# Side-chain requirements of a minibinder against a tail assembly chaperone

The target is a tail assembly chaperone, or possibly one domain of it.

Target sequence: MAVDKPNVNLSLASLEAEVAKPEPFVLALKGGKRITFPDLFDLPADEAGEFFKDLEATGQNDFTFLEKWLSEKDFEAYKAEKIPLRVHAALIQRVMAYYEQTVGKPGEDTASKS

Starting minibinder, 72 residues: NNEDDENELDRLTIQYLIAGFLLRAGEVLLAISSDRAERREYRAIIRRIRRRIRRIQRRYRIVRRRYIANSQ

Predicted complex (target, then binder):
């Protein structure tokens, strides 16, 4: 007798278990607040394209980029910290490196050839 | 002055990181897109991002060279 054997080549559950999925990056602020930098590669695929186009349109203004990346509440909390530019740059490097473990390094452009 | 150059290097680093992320996202979106008009749009955006990256890199090299010279 044949057991019910659906013709399934791949399940989403198996694929999700196979794909590395980091927990969202969480920054602890002074005063005990926490903010989350969402994993942009965790967006539903149908939403990612529109979000990408919106982010690219704002790509030279990092505060507008953060405003779109973070929740409104988290962005306001971050802005209220008034952190120095050097600290802000170090934070962005850390968050990008955290997620980039699956996509490569920002500094590898120095290996480019003409 | 050195502090202005140091701040500019930080700003350029942030711009570079954002542009690099957007480039990678665009390349992924292009790779999975099957619609001809959509692919054309992503290619145009990717070209714009690559030009932006080259501009950032050029400016970074200029500012960094000046910063190092004034720091010695």

The site on the target is mostly helical. It combines nonpolar residues, including F41, F52, F65, L85, A89, I92 and M96, with charged ones such as K53, E56, D62 and R86. Helix 1 of the binder runs across this surface, while helix 2 meets the stretch from target F52 to Q60. All structures and binding effects described here are computed rather than measured, and may be mistaken. Each mutant is made from the running best, initially the starting design, and compared with it.

1. Q57E, in binder helix 2, is predicted to be tolerated. Neither the glutamine nor the glutamate keeps a lasting contact with the target, so the added negative charge appears to have little to act on. The starting design remains the running best.

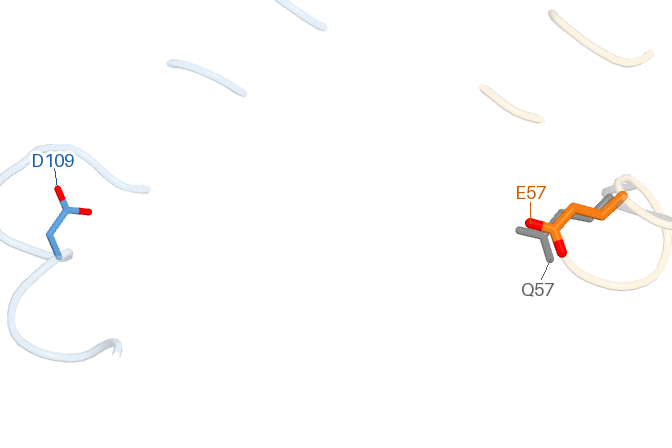
Binder edit Q57E is shown with target D109, with the old side chain in gray, the new one in orange and the target in blue. Only one of the repeated predictions is pictured each time, with dashes for its possible hydrogen bonds; the description keeps to bonds found in a majority of the models.

2. With R55H, also in helix 2, the modelled interaction is essentially unchanged. This binder position does not consistently engage the target as either arginine or histidine, which probably explains why its positive charge is dispensable. The edit is not kept.

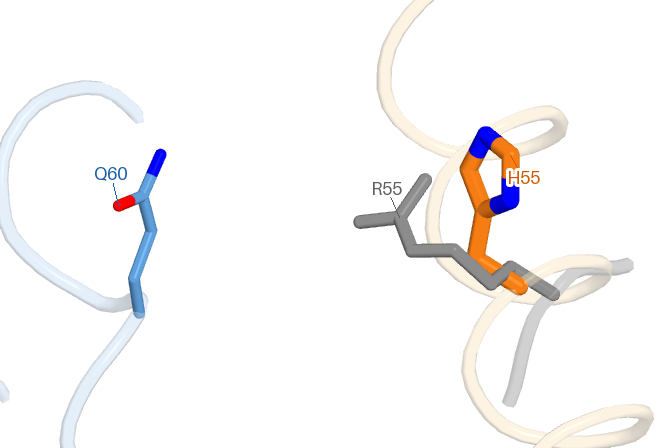
Binder edit R55H is shown with target Q60.

3. The D10L mutant, altered in helix 1, is expected to be a stronger binder. Both side chains rest against target L85 and R86. Leucine plausibly suits L85 and the aliphatic stem of R86 better than a carboxylate, which is costly to shield from water. This mutant becomes the running best.

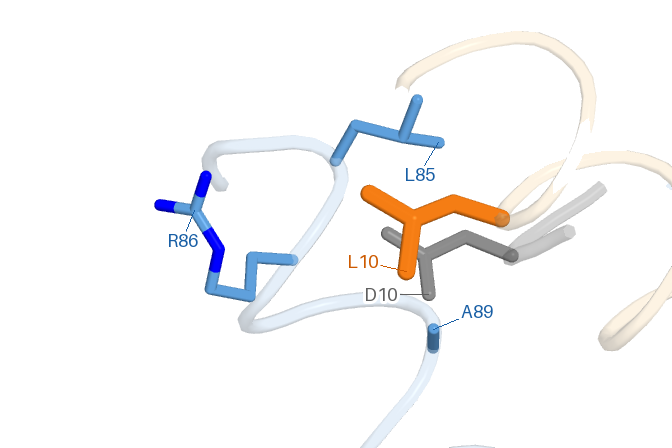
Binder edit D10L is shown with target L85, R86 and A89.

4. I14D, one turn further along helix 1, is predicted to be damaging. The isoleucine lies against target D62, A89 and I92. Aspartate keeps these neighbours but brings a negative charge close to that of D62, so repulsion and the loss of nonpolar surface are both likely costs. Binder L10 gains a contact with target A89, while binder L17 loses target I92. I14 is retained.

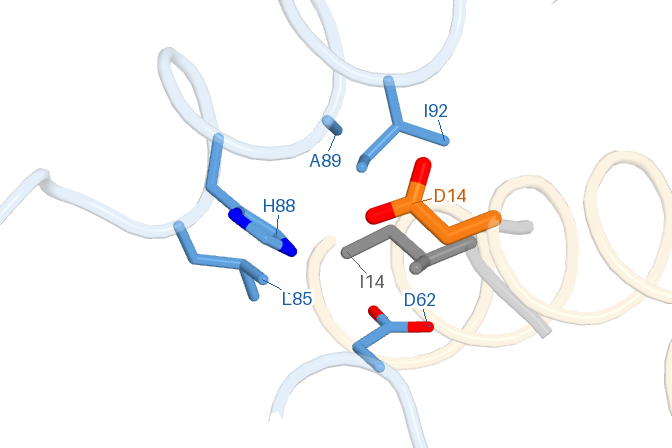
Binder edit I14D is shown with target D62, A89 and I92.

5. The modelled interaction gets much weaker with I14K. No reliable bound arrangement emerges, so the lysine's contacts cannot be described. Although its charge could in principle complement target D62, the nonpolar patch at target A89 and I92, which isoleucine covers, seems to accept neither sign of charge. The edit is discarded.

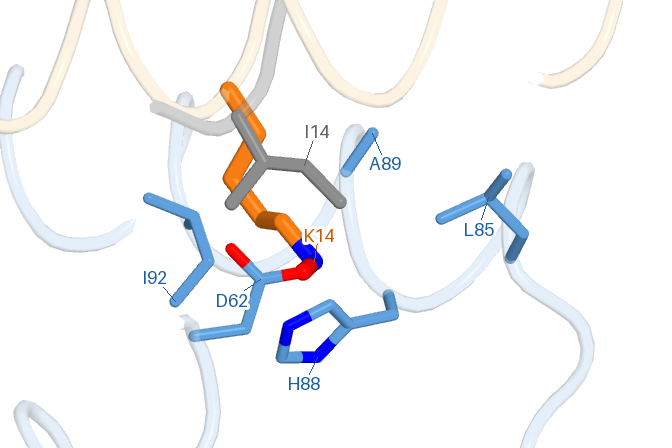
Binder edit I14K is shown with target D62, H88, A89 and I92.

6. F21A, in helix 1, is expected to give a weaker binder. The phenylalanine ring sits against target M96, which alanine scarcely reaches. Binder A25 and V28 also lose contact with target F41, although binder L10 gains target A89. The ring may therefore both cover the methionine and help seat the following turns of the helix. F21 stays.

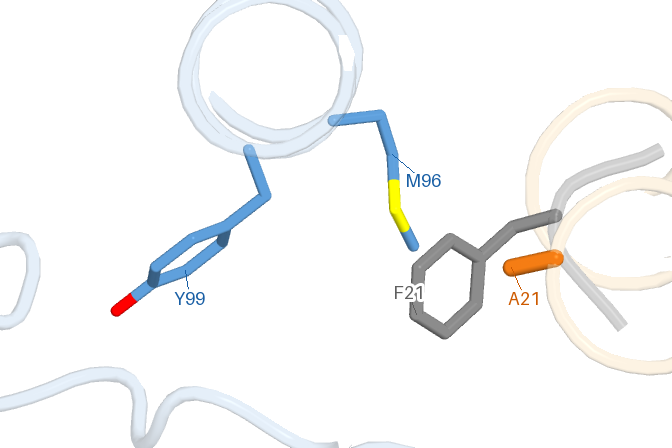
Binder edit F21A is shown with target M96 and Y99.

7. At the next binder position, L22Q makes the modelled interaction weaker. Leucine fits against target F52, E56 and F65, whereas glutamine only grazes target F52 and L55. Binder F21 picks up target F65, but binder A25 and V28 part from target F41, and A25 from target F52 as well. A polar amide is presumably a poor match for these aromatic surroundings, and the running best keeps its leucine.

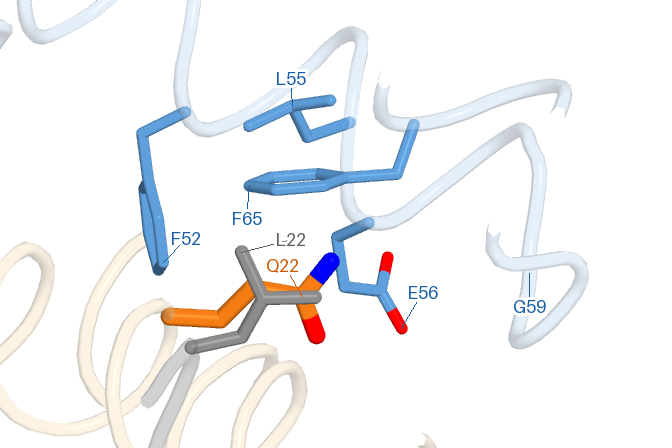
Binder edit L22Q is shown with target F52, L55, E56 and F65.

8. L29F, late in helix 1, is predicted to be advantageous. Phenylalanine preserves the leucine's contacts with target F41, G49 and F52 and adds target A48. The small alanine and glycine probably leave room for a broad ring near the two target aromatics. The running best now carries D10L and L29F.

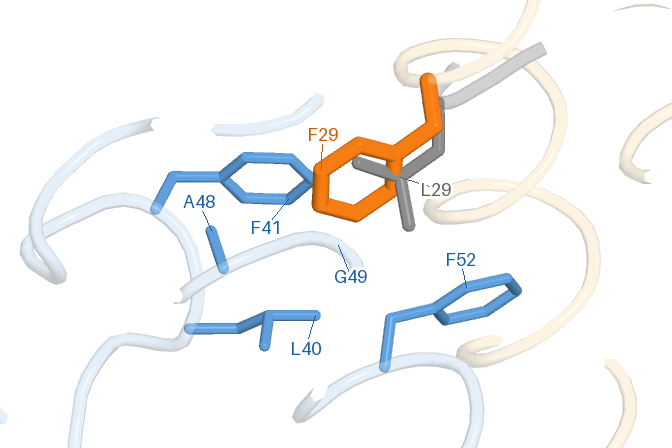
Binder edit L29F is shown with target F41, A48, G49 and F52.

9. The L22R mutant is expected to be a far weaker binder. In the running best, this helix 1 leucine touches target F52, L55, E56 and F65; with arginine, the binder cannot be placed with any certainty. As with glutamine, the likely difficulty is a polar group in a largely hydrophobic recess, even with target E56 nearby as a possible partner. The edit is dropped.

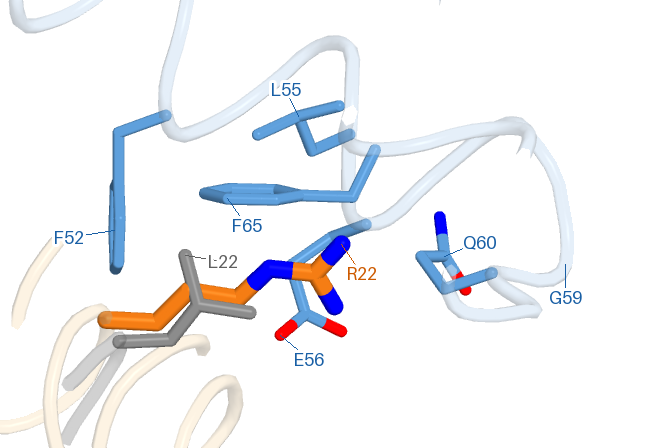
Binder edit L22R is shown with target F52, L55, E56 and F65.

10. G26S, in helix 1, is predicted to be damaging. Glycine just brushes target F52, and serine makes no persistent contact. There may be little room for a side chain here, but the contacts alone do not explain the result. Glycine is kept.

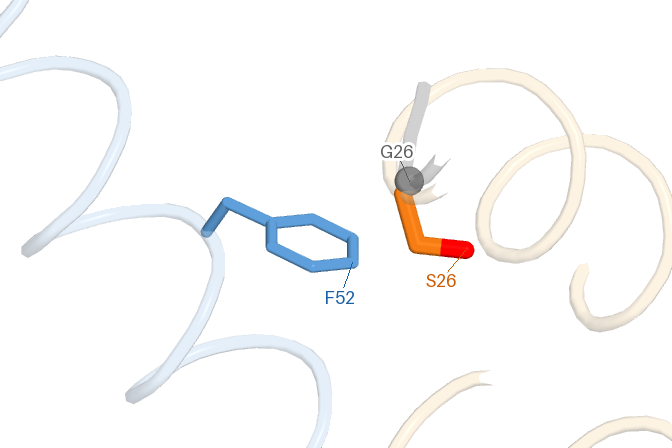
Binder edit G26S is shown with target F52.

11. In helix 2, R48N leaves the modelled interaction about as strong as before. Arginine forms a salt bridge with target E56, which the shorter, neutral asparagine gives up. The ion pair may contribute little overall, as is common where water competes for both charges. The running best is unchanged.

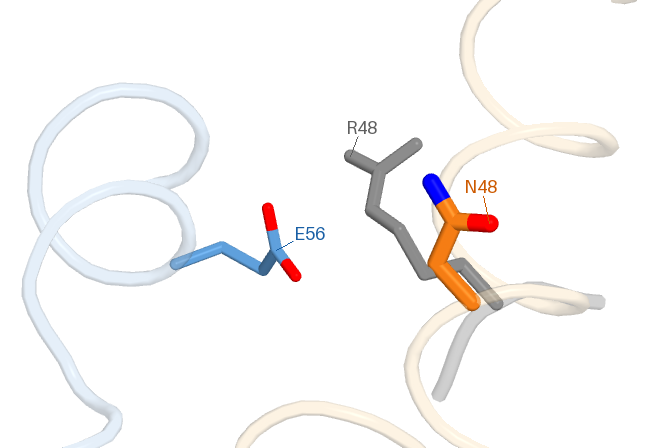
Binder edit R48N is shown with target E56.

12. I14Y, in helix 1, is predicted to be severely damaging. Isoleucine's fit against target D62, A89 and I92 gives way to a complex too uncertain to interpret. Taken with the aspartate and lysine mutants, this suggests that the position needs a compact nonpolar side chain, and that tyrosine is too bulky or too polar. I14 again stays.

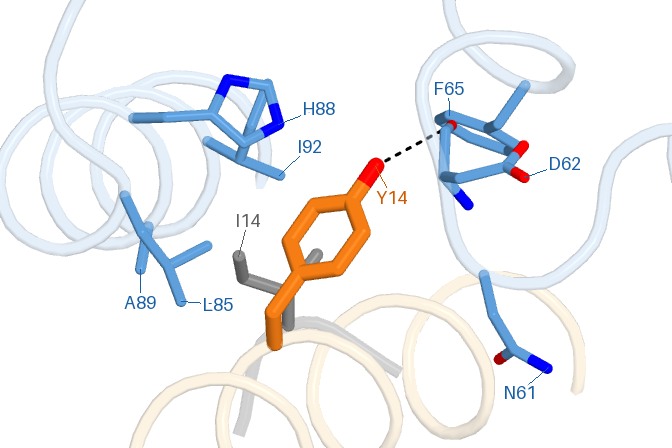
Binder edit I14Y is shown with target D62, F65, H88, A89 and I92.

13. The E27Q mutant is expected to bind about as well as the running best. Neither side chain at this helix 1 position holds a contact with the target, so removing the charge seems to matter little. Binder V28 gains a contact with target P106 without evident benefit, and the edit is not carried forward.

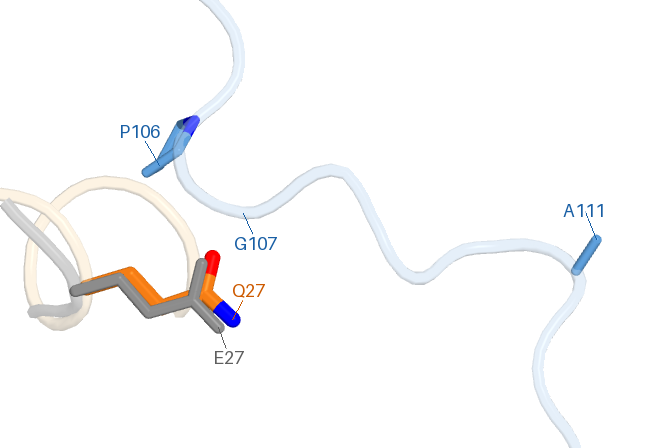
Binder edit E27Q is shown with target P106, G107 and A111.

14. With Y42H, in helix 2, the modelled interaction gets weaker. Tyrosine spans target F52 and K53, while histidine reaches only F52. The smaller, more polar ring probably covers this surface less well, and a new contact between binder F21 and target L40 does not compensate. Y42 is retained.

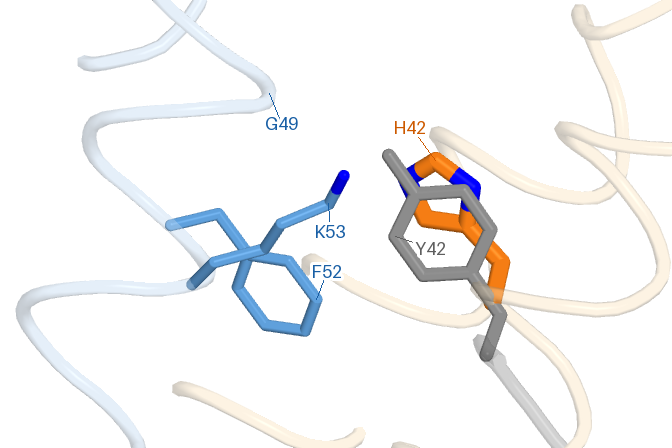
Binder edit Y42H is shown with target G49, F52 and K53.

15. L17S, in helix 1, is predicted to be highly advantageous. Leucine contacts target I92 and Q93, whereas serine contacts target Q93 and M96. Binder I18 now reaches target G59 and I92, and binder F21 gains a backbone hydrogen bond with target E100, although the salt bridge from binder R24 to E100 is lost. One reading is that the smaller residue lets the helix settle more favorably, so that much of the gain comes through its neighbours. L17S joins D10L and L29F in the running best.

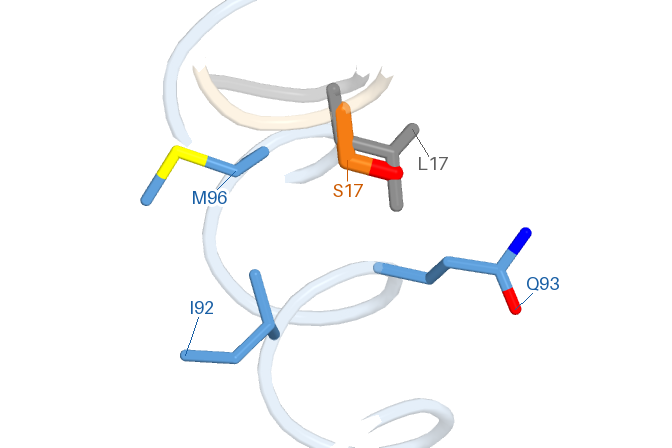
Binder edit L17S is shown with target I92, Q93 and M96.

16. E6G, near the start of helix 1, is predicted to be tolerated. It removes a salt bridge with target R86 and supplies no replacement contact, which suggests that this pair at the edge of the interface adds little. The running best keeps E6.

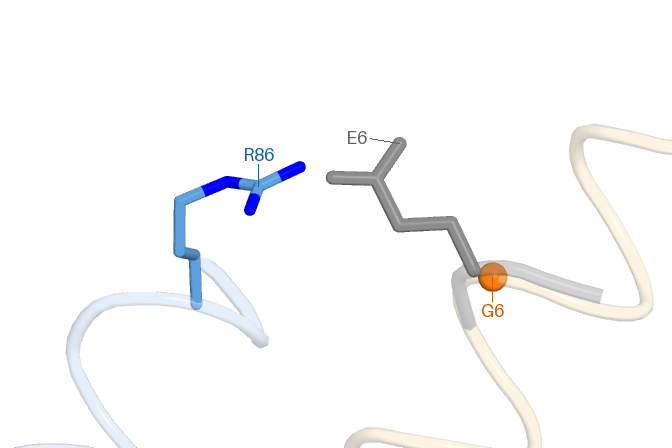
Binder edit E6G is shown with target R86.

17. G20A, midway along helix 1, makes no appreciable difference to the modelled interaction. Glycine and alanine both only skim target E100. The backbone hydrogen bond between binder F21 and target E100 disappears, so that bond alone is unlikely to account for the effect of L17S. The edit is not adopted.

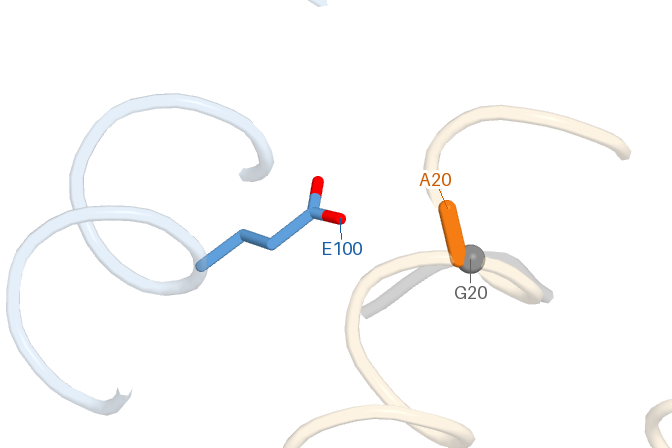
Binder edit G20A is shown with target E100.

18. The E6D mutant is expected to be neither a stronger nor a weaker binder. Aspartate, though one carbon shorter, maintains the salt bridge with target R86. Since glycine is also tolerated, this helix 1 position appears permissive. The running best stands.

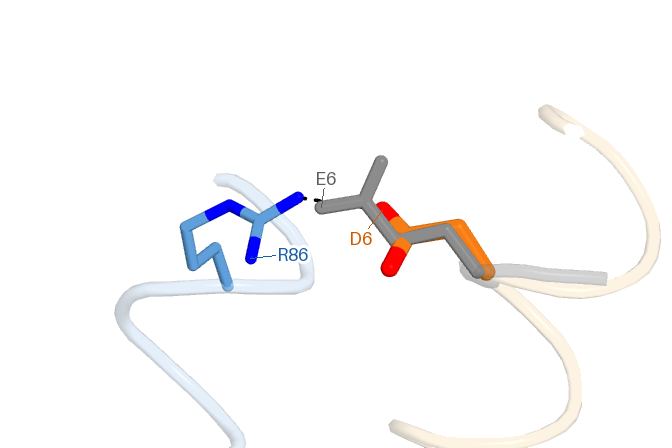
Binder edit E6D is shown with target R86.

The best design overall carries D10L, L17S and L29F. Its interface is predicted with confidence, and it is expected to be a much stronger binder than the starting design.

Final sequence: NNEDDENELLRLTIQYSIAGFLLRAGEVFLAISSDRAERREYRAIIRRIRRRIRRIQRRYRIVRRRYIANSQ

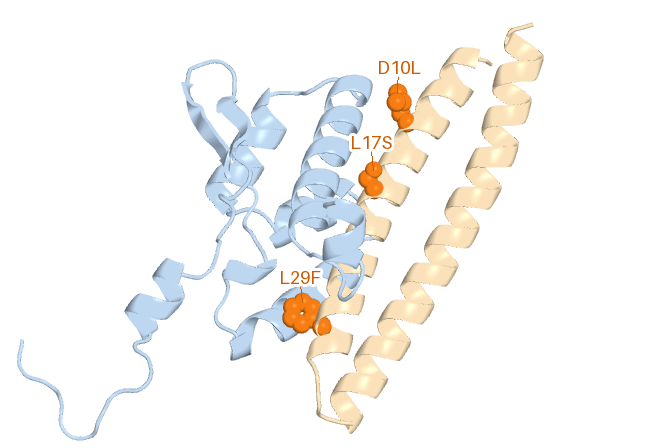
The final complex is shown with the target in pale blue, the binder in pale orange and the side chains from D10L, L17S and L29F as orange spheres.

Against this target, the predictions favor a largely hydrophobic face along binder helix 1. It comprises leucine at position 10 against target L85 and R86, a compact isoleucine at 14 against target A89 and I92, phenylalanine at 21 on target M96, leucine at 22 against target F52 and F65, and phenylalanine at 29 near target F41 and F52. Helix 2 supports this face with a tyrosine at 42 across target F52 and K53. Small residues also have a place, with serine preferred to leucine at binder position 17 and glycine to serine at 26.

The salt bridges from binder positions 6 and 48 appear individually dispensable, and positions 20, 27, 55 and 57 accept the substitutions tried. The binder changes that the predictions disfavor most are lysine or tyrosine at 14 and arginine at 22. They also argue against an acid facing target D62, a polar amide at binder position 22, and smaller replacements for the binder's aromatic rings at 21 and 42.